The starting design was an 83-residue helical minibinder that sat against its target, a coenzyme Q-binding protein COQ10 START domain-containing protein, mainly through its fourth helix. All structures and outcomes here are computed predictions, and none has been checked by experiment.

Target sequence: MEDVSSSLVETVDVEAPVEVTWALWSDVTRWPQFLSHVQKVAVIDDRTFSWWLALPGADKVFTAELTELVPQERIAWRTMGGVEHAGVVTFHHTGAATSRVALQIEYHPQGFVEHLGALTNLDSALANYDLGEFQRMAEEAVGTD

Starting binder: SERRLVRRTERLYRRFRRAVRRGDVDEARRALTRAIETFQRLKEEGVLGSNPDAIRIAMAFIREGINTPPLLPLLYALYVLFQ

The two are predicted to dock like this:
């Protein structure tokens, strides 16, 4: 059996402590505020939620499951149906009021996977963009509260 | 209907390209939004993944817009349509 996967890893240093950065990621209803491809989230239960792709003119919804939830260390999930991937966010102390957040996406081939080479940079560009928005949001939360 | 929709995506790509090249991000976003809606109609008709012109035009949008960060969420949405 051939296990073909591809992954991206993007990191950001944040002027906010781990409890702040973890709190933002661990509440999936906050994901639309910093994950630009996520329009909204609806919680199904403690580990399962629906999320809507930010797609003009269409209602595209996916089911996702939190596969790991380790306070202030790691959040992992899997999205099923259509866009199948697994994501992991890890949180690292870098100082008393600072942290580092790493986002890793593992992509498993399906149907049209042969086009991944042409679009690989898009996934990385989007992840970098979203982590920048996350950084700004986390730092604003510290500065105002 | 297929042929007309594909021709519309090509017109929207030319509009999009002009906007990107002149730095008009708001116009580029509008053109891309309308293009995504048109690609969605092709998907609803079951022909999106099999029409080589639609695929080529979608790739052209991505290549033209990838270096304009505010466009990235919509370009990702376009990419997901072809999943």
């Amino acid at each position: 059996m051939e296990d073909v996967s591809s992954s991206l890893v993007e990191t950001v240093d944040v002027e906010a402590p781990v409890e702040v950065t973890w709190a933002l990621w661990s509440d999936v209803t906050r994901w639309p505020q910093f994950l630009s491809h996520v329009q909204k989230v609806a919680v199904i239960d403690d580990r399962t939620f629906s999320w809507w792709l930010a797609l003009p003119g269409a209602d595209k919804v996916f089911t996702a499951e939190l596969t790991e939830l380790v306070p202030q260390e790691r959040i992992a999930w899997r999205t099923m149906g259509g866009v199948e991937h697994a994501g992991v966010v890890t949180f690292h102390h870098t100082g008393a009021a600072t942290s580092r957040v790493a986002l890793q996406i593992e992509y498993h081939p399906q149907g049209f996977v042969e086009h991944l080479g042409a679009l690989t940079n898009l996934d990385s560009a989007l992840a970098n963009y979203d982590l920048g928005e996350f950084q700004r949001m986390a730092e604003e939360a510290v500065g105002t509260d | 209907s297929e042929r007309r929709l594909v021709r519309r995506t090509e017109r929207l790509y030319r509009r999009f390209r002009r906007a990107v090249r002149r730095g008009d991000v708001d116009e580029a976003r509008r053109a891309l939004t309308r293009a995504i809606e048109t690609f969605q109609r092709l998907k609803e008709e079951g022909v999106l993944g099999s029409n080589p012109d639609a695929i080529r035009i979608a790739m052209a949008f991505i290549r033209e817009g990838i270096n304009t960060p505010p466009l990235l969420p919509l370009l990702y949405a376009l990419y997901v349509l072809f999943q």

Along helix 4, the binder's Pro69, Leu72 and Pro73 gathered around the target's Tyr129, while Tyr76 lay against the target's His37, Leu53 and Leu126. The binder's Leu75 and Tyr79 joined Ile62 and Ile66 of helix 3 around the target's Leu122, and Tyr79 also hydrogen-bonded to the target's Tyr107. Parts of helices 2 and 4 covered the target loop carrying Leu55 and Pro56.

## Met59Ser

So here's the deal with Met59Ser: it was predicted to bind the target about as well as the start. Met59, in helix 3, only grazed the target's Ala118, and the serine likewise just brushed His115 and Leu116. The binder's Phe82 picked up a contact with the target's Leu116. There was apparently little packing to lose by shortening this side chain, and the start remained the best design so far.

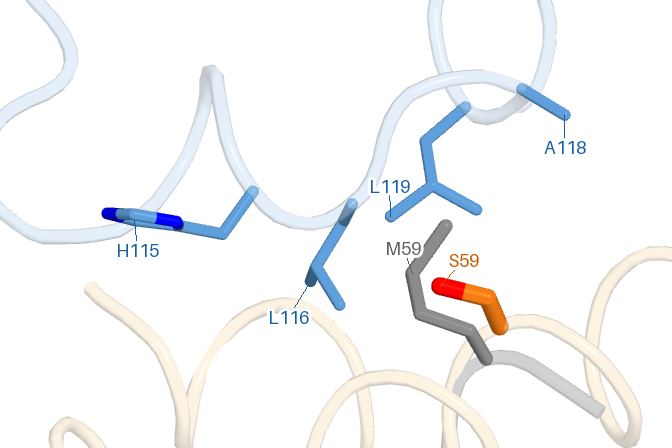
Met59Ser near the target's His115, Leu116 and Ala118, with the old side chain gray, the new one orange and target residues blue. Here and below, any dashes link polar atoms that lie close in one sampled model; the text goes by what most predictions agree on, which may be fewer bonds.

## Leu75Gln

Leu75Gln was an affinity-reducing change in the prediction. Leu75 had rested on Leu122 in a target helix, and with glutamine the binder could not be placed reliably. A polar amide is probably a poor partner for that greasy side chain, and the leucine stayed.

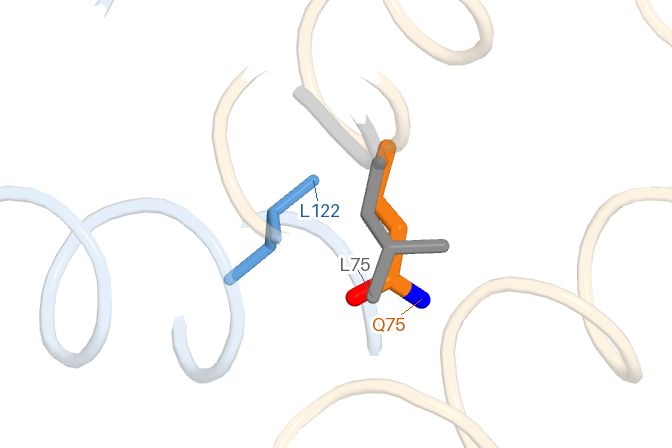
Leu75Gln beside the target's Leu122.

## Tyr76Met

With Tyr76Met, computed binding worsened. The tyrosine, in the middle of helix 4, had spanned the target's His37, Leu53 and Leu126, whereas the mutant had no well-defined bound arrangement. A flexible methionine may be unable to stand in for a broad, rigid ring, and it was not adopted.

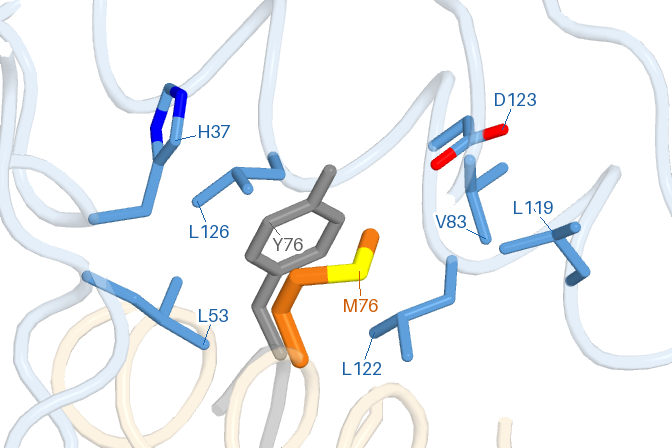
Tyr76Met among the target's His37, Leu53, Leu122 and Leu126.

## Pro73His

Pro73His made the modelled binder stickier toward the target. Near the start of helix 4, proline had touched the target's Ser36 and Tyr129. Histidine kept Ser36 and exchanged Tyr129 for His37, while the binder's Ala77 gained the target's Leu53. The imidazole plausibly suits this polar loop, and removing a proline may also have relaxed the helix. This mutant became the best design so far.

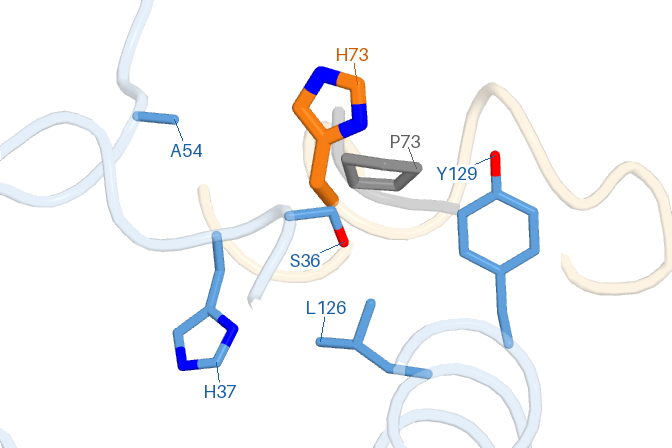
Pro73His with the target's Ser36, His37 and Tyr129.

## Met59Phe

The story with Met59Phe was much weaker predicted binding than the best design so far. In the His73 background, Met59 lay against the target's Phe112 and His115, but phenylalanine left the binder's placement uncertain. Since serine had been tolerated earlier, the likelier problem was the bulk and stiffness of the ring. Methionine was retained.

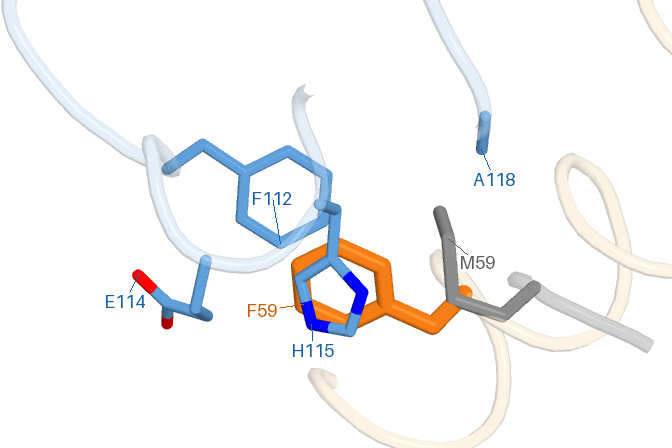
Met59Phe laid onto the earlier design's pose, near the target's Phe112 and His115.

## Phe82Trp

For the modelled complex, Phe82Trp was an affinity-enhancing change. Both rings, at the end of helix 4, leaned on the target's loop residue Phe112. The larger indole may cover that aromatic partner more fully, though the unchanged contacts don't establish this. Trp82 was carried forward with His73.

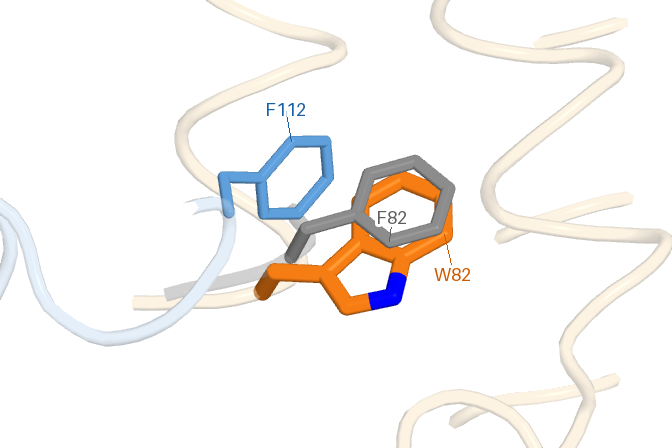
Phe82Trp against the target's Phe112.

## Ile62Val

With Ile62Val, predicted binding fell sharply. Isoleucine reached from helix 3 onto the target's Leu122, while valine, one carbon smaller, hardly reached it. The binder's Val80 also lost the target's Val83, and the binder's Gln83 lost a hydrogen bond to the backbone of the target's Gln110. A small gap seems to have loosened packing some distance away, and the mutation was dropped.

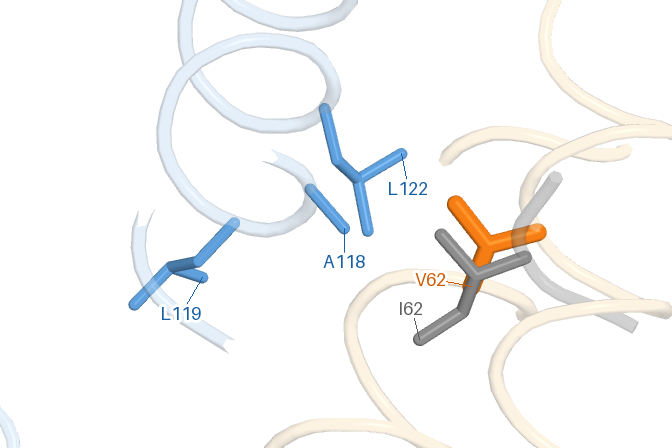
Ile62Val facing the target's Ala118, Leu119 and Leu122.

## Leu81Val

Leu81Val left the binder less sticky in the prediction. Leucine had touched the target's Leu55, but valine found no lasting partner. The binder's His73 and Leu74 came away from the target's His37 and Pro56 respectively, although the binder's Glu37 gained Pro56. Valine was probably too short to hold this loop, and Leu81 stayed.

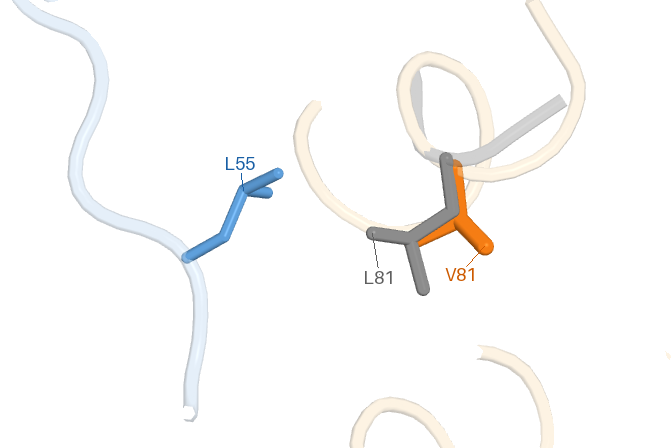
Leu81Val next to the target's Leu55.

## Ile66His

Here's how Ile66His went: it was predicted to bind far worse. Ile66, in helix 3, had covered the target's Asn121 and Leu122, and no dependable complex emerged with histidine. A flat, polar ring presumably could not reproduce the fit of the branched hydrocarbon, and it was discarded.

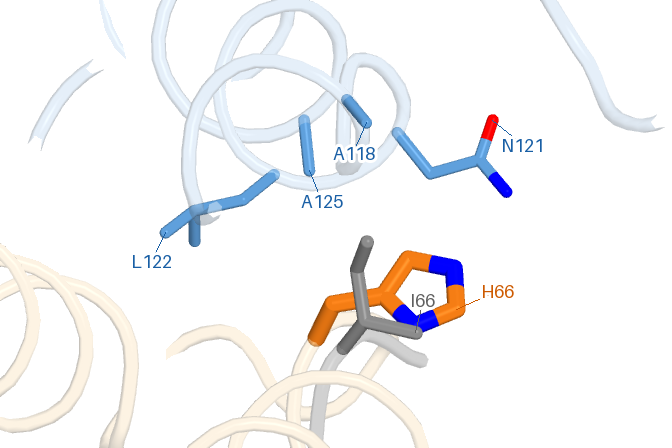
Ile66His by the target's Asn121, Leu122 and Ala125.

## Lys43Phe

Lys43Phe was a strongly affinity-reducing change in the computed complex. Lys43, in helix 2, sat near the target's Lys60, so replacing it removed a pairing of like charges. Even so, the mutant had no clear binding position and was not kept. The contacts don't explain this, though a large hydrophobic ring may be ill suited to such a polar spot.

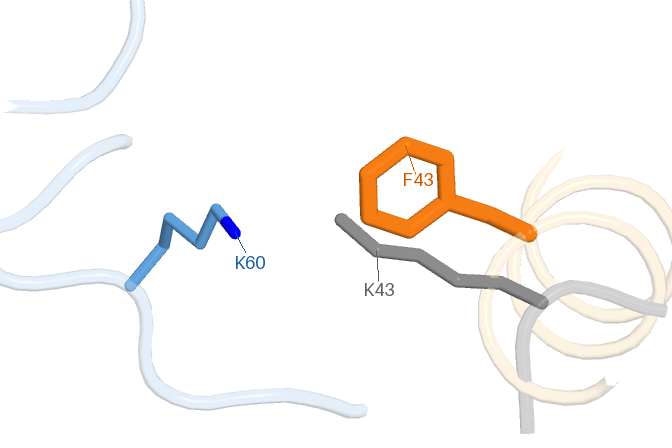
Lys43Phe laid onto the earlier design's pose, near the target's Lys60.

## Leu74Ser

As for Leu74Ser, modelled binding worsened greatly. Leu74 had lain against the target's Pro56, and with serine the docking became uncertain. A small hydroxyl side chain offers a proline ring little nonpolar surface and also favors helices less, so either effect could have contributed. Leucine was kept.

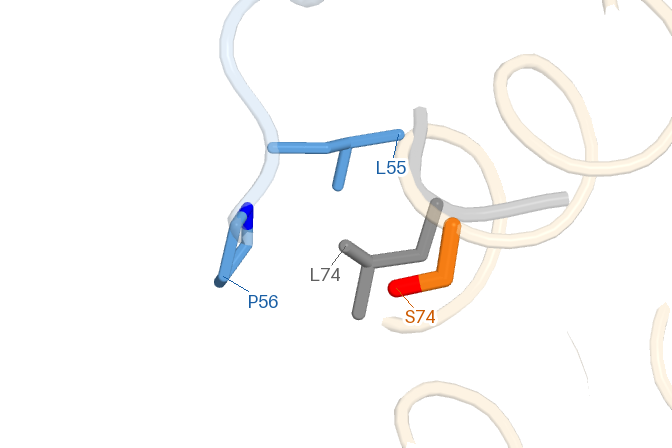
Leu74Ser beside the target's Leu55 and Pro56.

## Ile66Leu

Ile66Leu rendered the binder far less sticky, as predicted against the best design so far. Leucine still met the target's Asn121 and Leu122, and the binder's Arg63 even gained the target's Ala118, so the contacts don't account for the drop. Together with the histidine result, this suggested that the site depends on isoleucine's particular shape. Ile66 stayed.

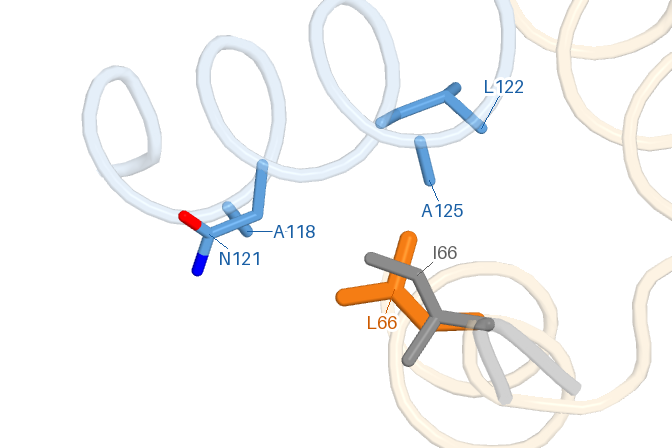
Ile66Leu with the target's Ala118, Asn121 and Leu122.

## Gln83Tyr

The deal with Gln83Tyr was much poorer predicted binding. The binder's terminal glutamine had touched the target's Val83 and Gln110 and hydrogen-bonded to the Gln110 backbone. Tyrosine kept only the Val83 contact. The glutamine probably pinned the binder's tail to this loop in a way the ring could not, and it was retained.

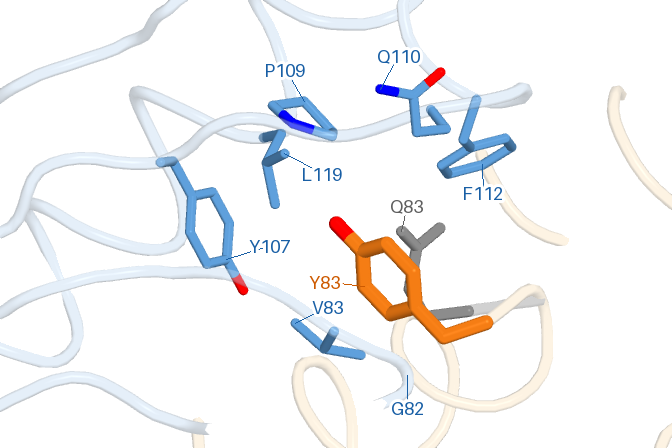
Gln83Tyr near the target's Val83, Pro109 and Gln110.

## Pro69Ile

For the binder in complex, Pro69Ile cut computed affinity steeply. Pro69 began helix 4 and rested on the target's Tyr129, whereas the isoleucine mutant could not be positioned with any certainty. Proline packs well on aromatic rings and may also have set the turn into the helix. The mutation was left behind.

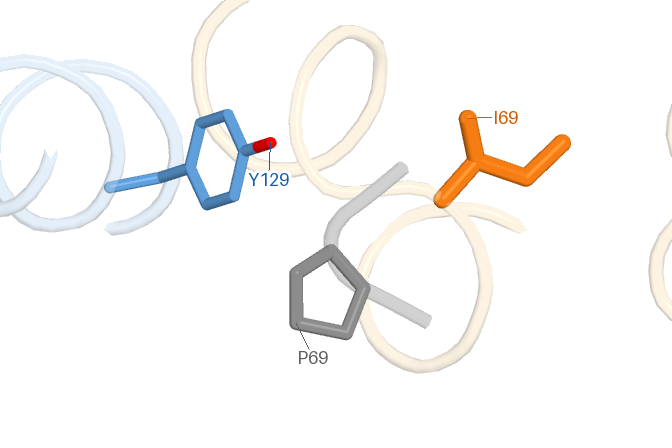
Pro69Ile laid onto the earlier design's pose, beside the target's Tyr129.

## Tyr76Met with His73 and Trp82

When Tyr76Met came up again, now alongside His73 and Trp82, predicted binding worsened severely. Methionine kept the target's His37 and Leu126 and reached Tyr107 and Leu122, but gave up Leu53. The binder's Tyr79 gained packing on the target's Tyr107, while its Gln83 lost the hydrogen bond to the target's Gln110. Losses in both backgrounds suggested that the new contacts were no substitute for the tyrosine, which stayed.

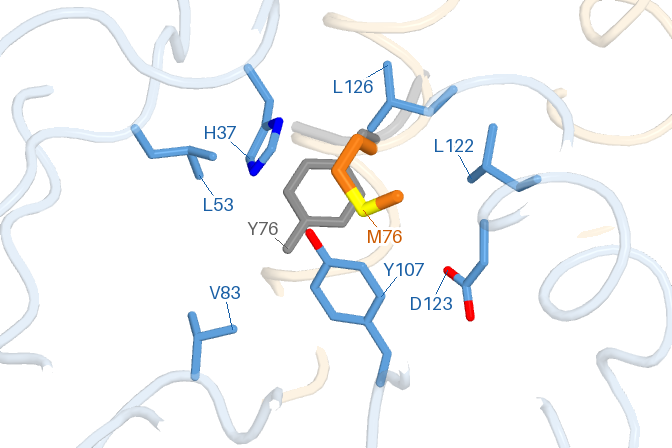
Tyr76Met among the target's His37, Leu53, Tyr107, Leu122 and Leu126.

## Leu75Asn

Leu75Asn made the modelled binder much less sticky and was not kept. Where leucine had sat on the target's Leu122, asparagine gave no trustworthy bound structure. Both amides tried here had now cost predicted binding, which points to a need for a hydrophobic side chain.

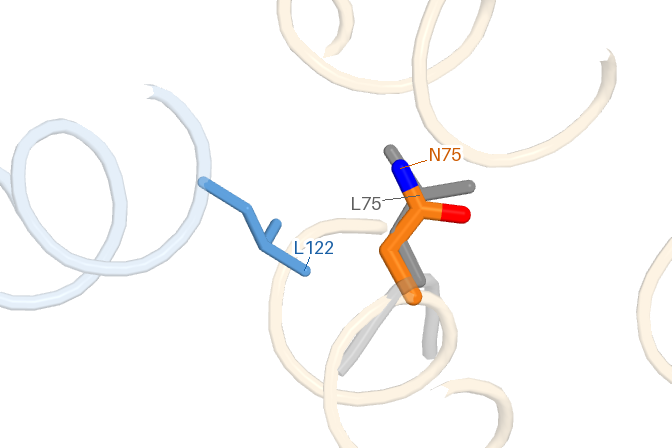
Leu75Asn beside the target's Leu122.

## His73Arg

Here's what happened with His73Arg: it was predicted to bind far more weakly. Arginine held on to the target's Ser36 but lost His37. In helix 2, the binder's Glu37 gained the target's Pro56 and its Gln40 hydrogen-bonded to that proline's backbone, without making up the difference. Neither proline nor arginine at position 73 engaged the target's His37, so that contact may be what favored histidine, which was retained.

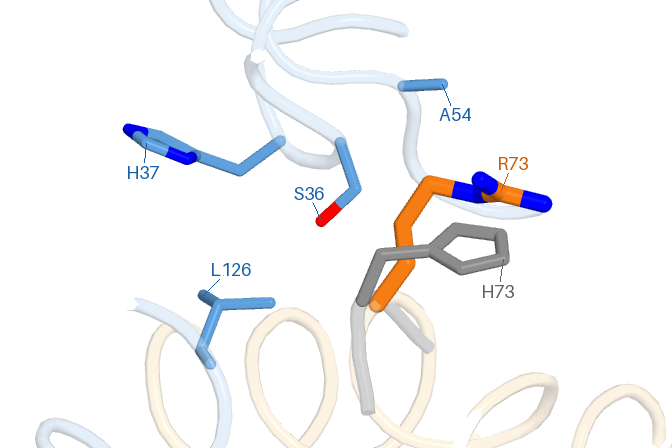
His73Arg near the target's Ser36 and His37.

## Tyr79Val

Tyr79Val was an affinity-enhancing change in the prediction. By this stage Tyr79 lacked its original hydrogen bond and rested only on the target's Leu119. Valine kept Leu119 and added Phe112, and the binder's Tyr76 gained a hydrogen bond to His85 in a target strand. The binder's Ala77 and Val80 lost the target's Leu55 and Val83 respectively. The smaller side chain may have let helix 4 settle into a better position, and it was carried forward.

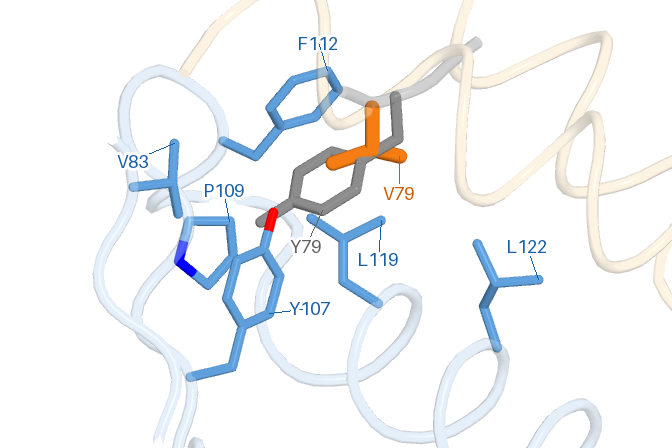
Tyr79Val among the target's Tyr107, Phe112 and Leu119.

## The final design and what the target favors

The best design overall combined Pro73His, Phe82Trp and Tyr79Val. It was predicted to bind far better than the start, with a confidently modelled interface.

Final binder: SERRLVRRTERLYRRFRRAVRRGDVDEARRALTRAIETFQRLKEEGVLGSNPDAIRIAMAFIREGINTPPLLHLLYALVVLWQ

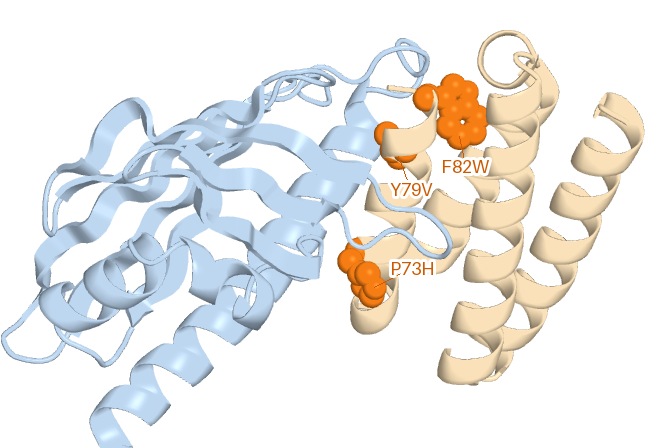
The whole final complex, with the target pale blue, the binder pale orange and the side chains that differ from the start as orange spheres.

The predictions favored a closely fitted hydrophobic cluster around the target's Leu122, made of the binder's Ile62, Ile66 and Leu75. Next to it they favored tyrosine at 76, packing across the target's His37, Leu53 and Leu126 and hydrogen-bonding to His85, and histidine at 73 against the target's Ser36 and His37. The target's Phe112 was best served by a compact valine at binder position 79 and a broad tryptophan at 82. Around the edges, the preferred residues were leucines at 74 and 81 for the target's Pro56 and Leu55, proline at 69 for its Tyr129, and glutamine at 83 for its Gln110 backbone.

On the binder, the predictions argued against polar replacements at 66, 74 and 75, shortening at 62 and 81, and aromatic rings at 43, 59 and 83. They also disfavored trading the rings at 73 and 76 for flexible chains. Near the target's Leu122, even swaps as mild as isoleucine to valine or leucine carried a large predicted cost.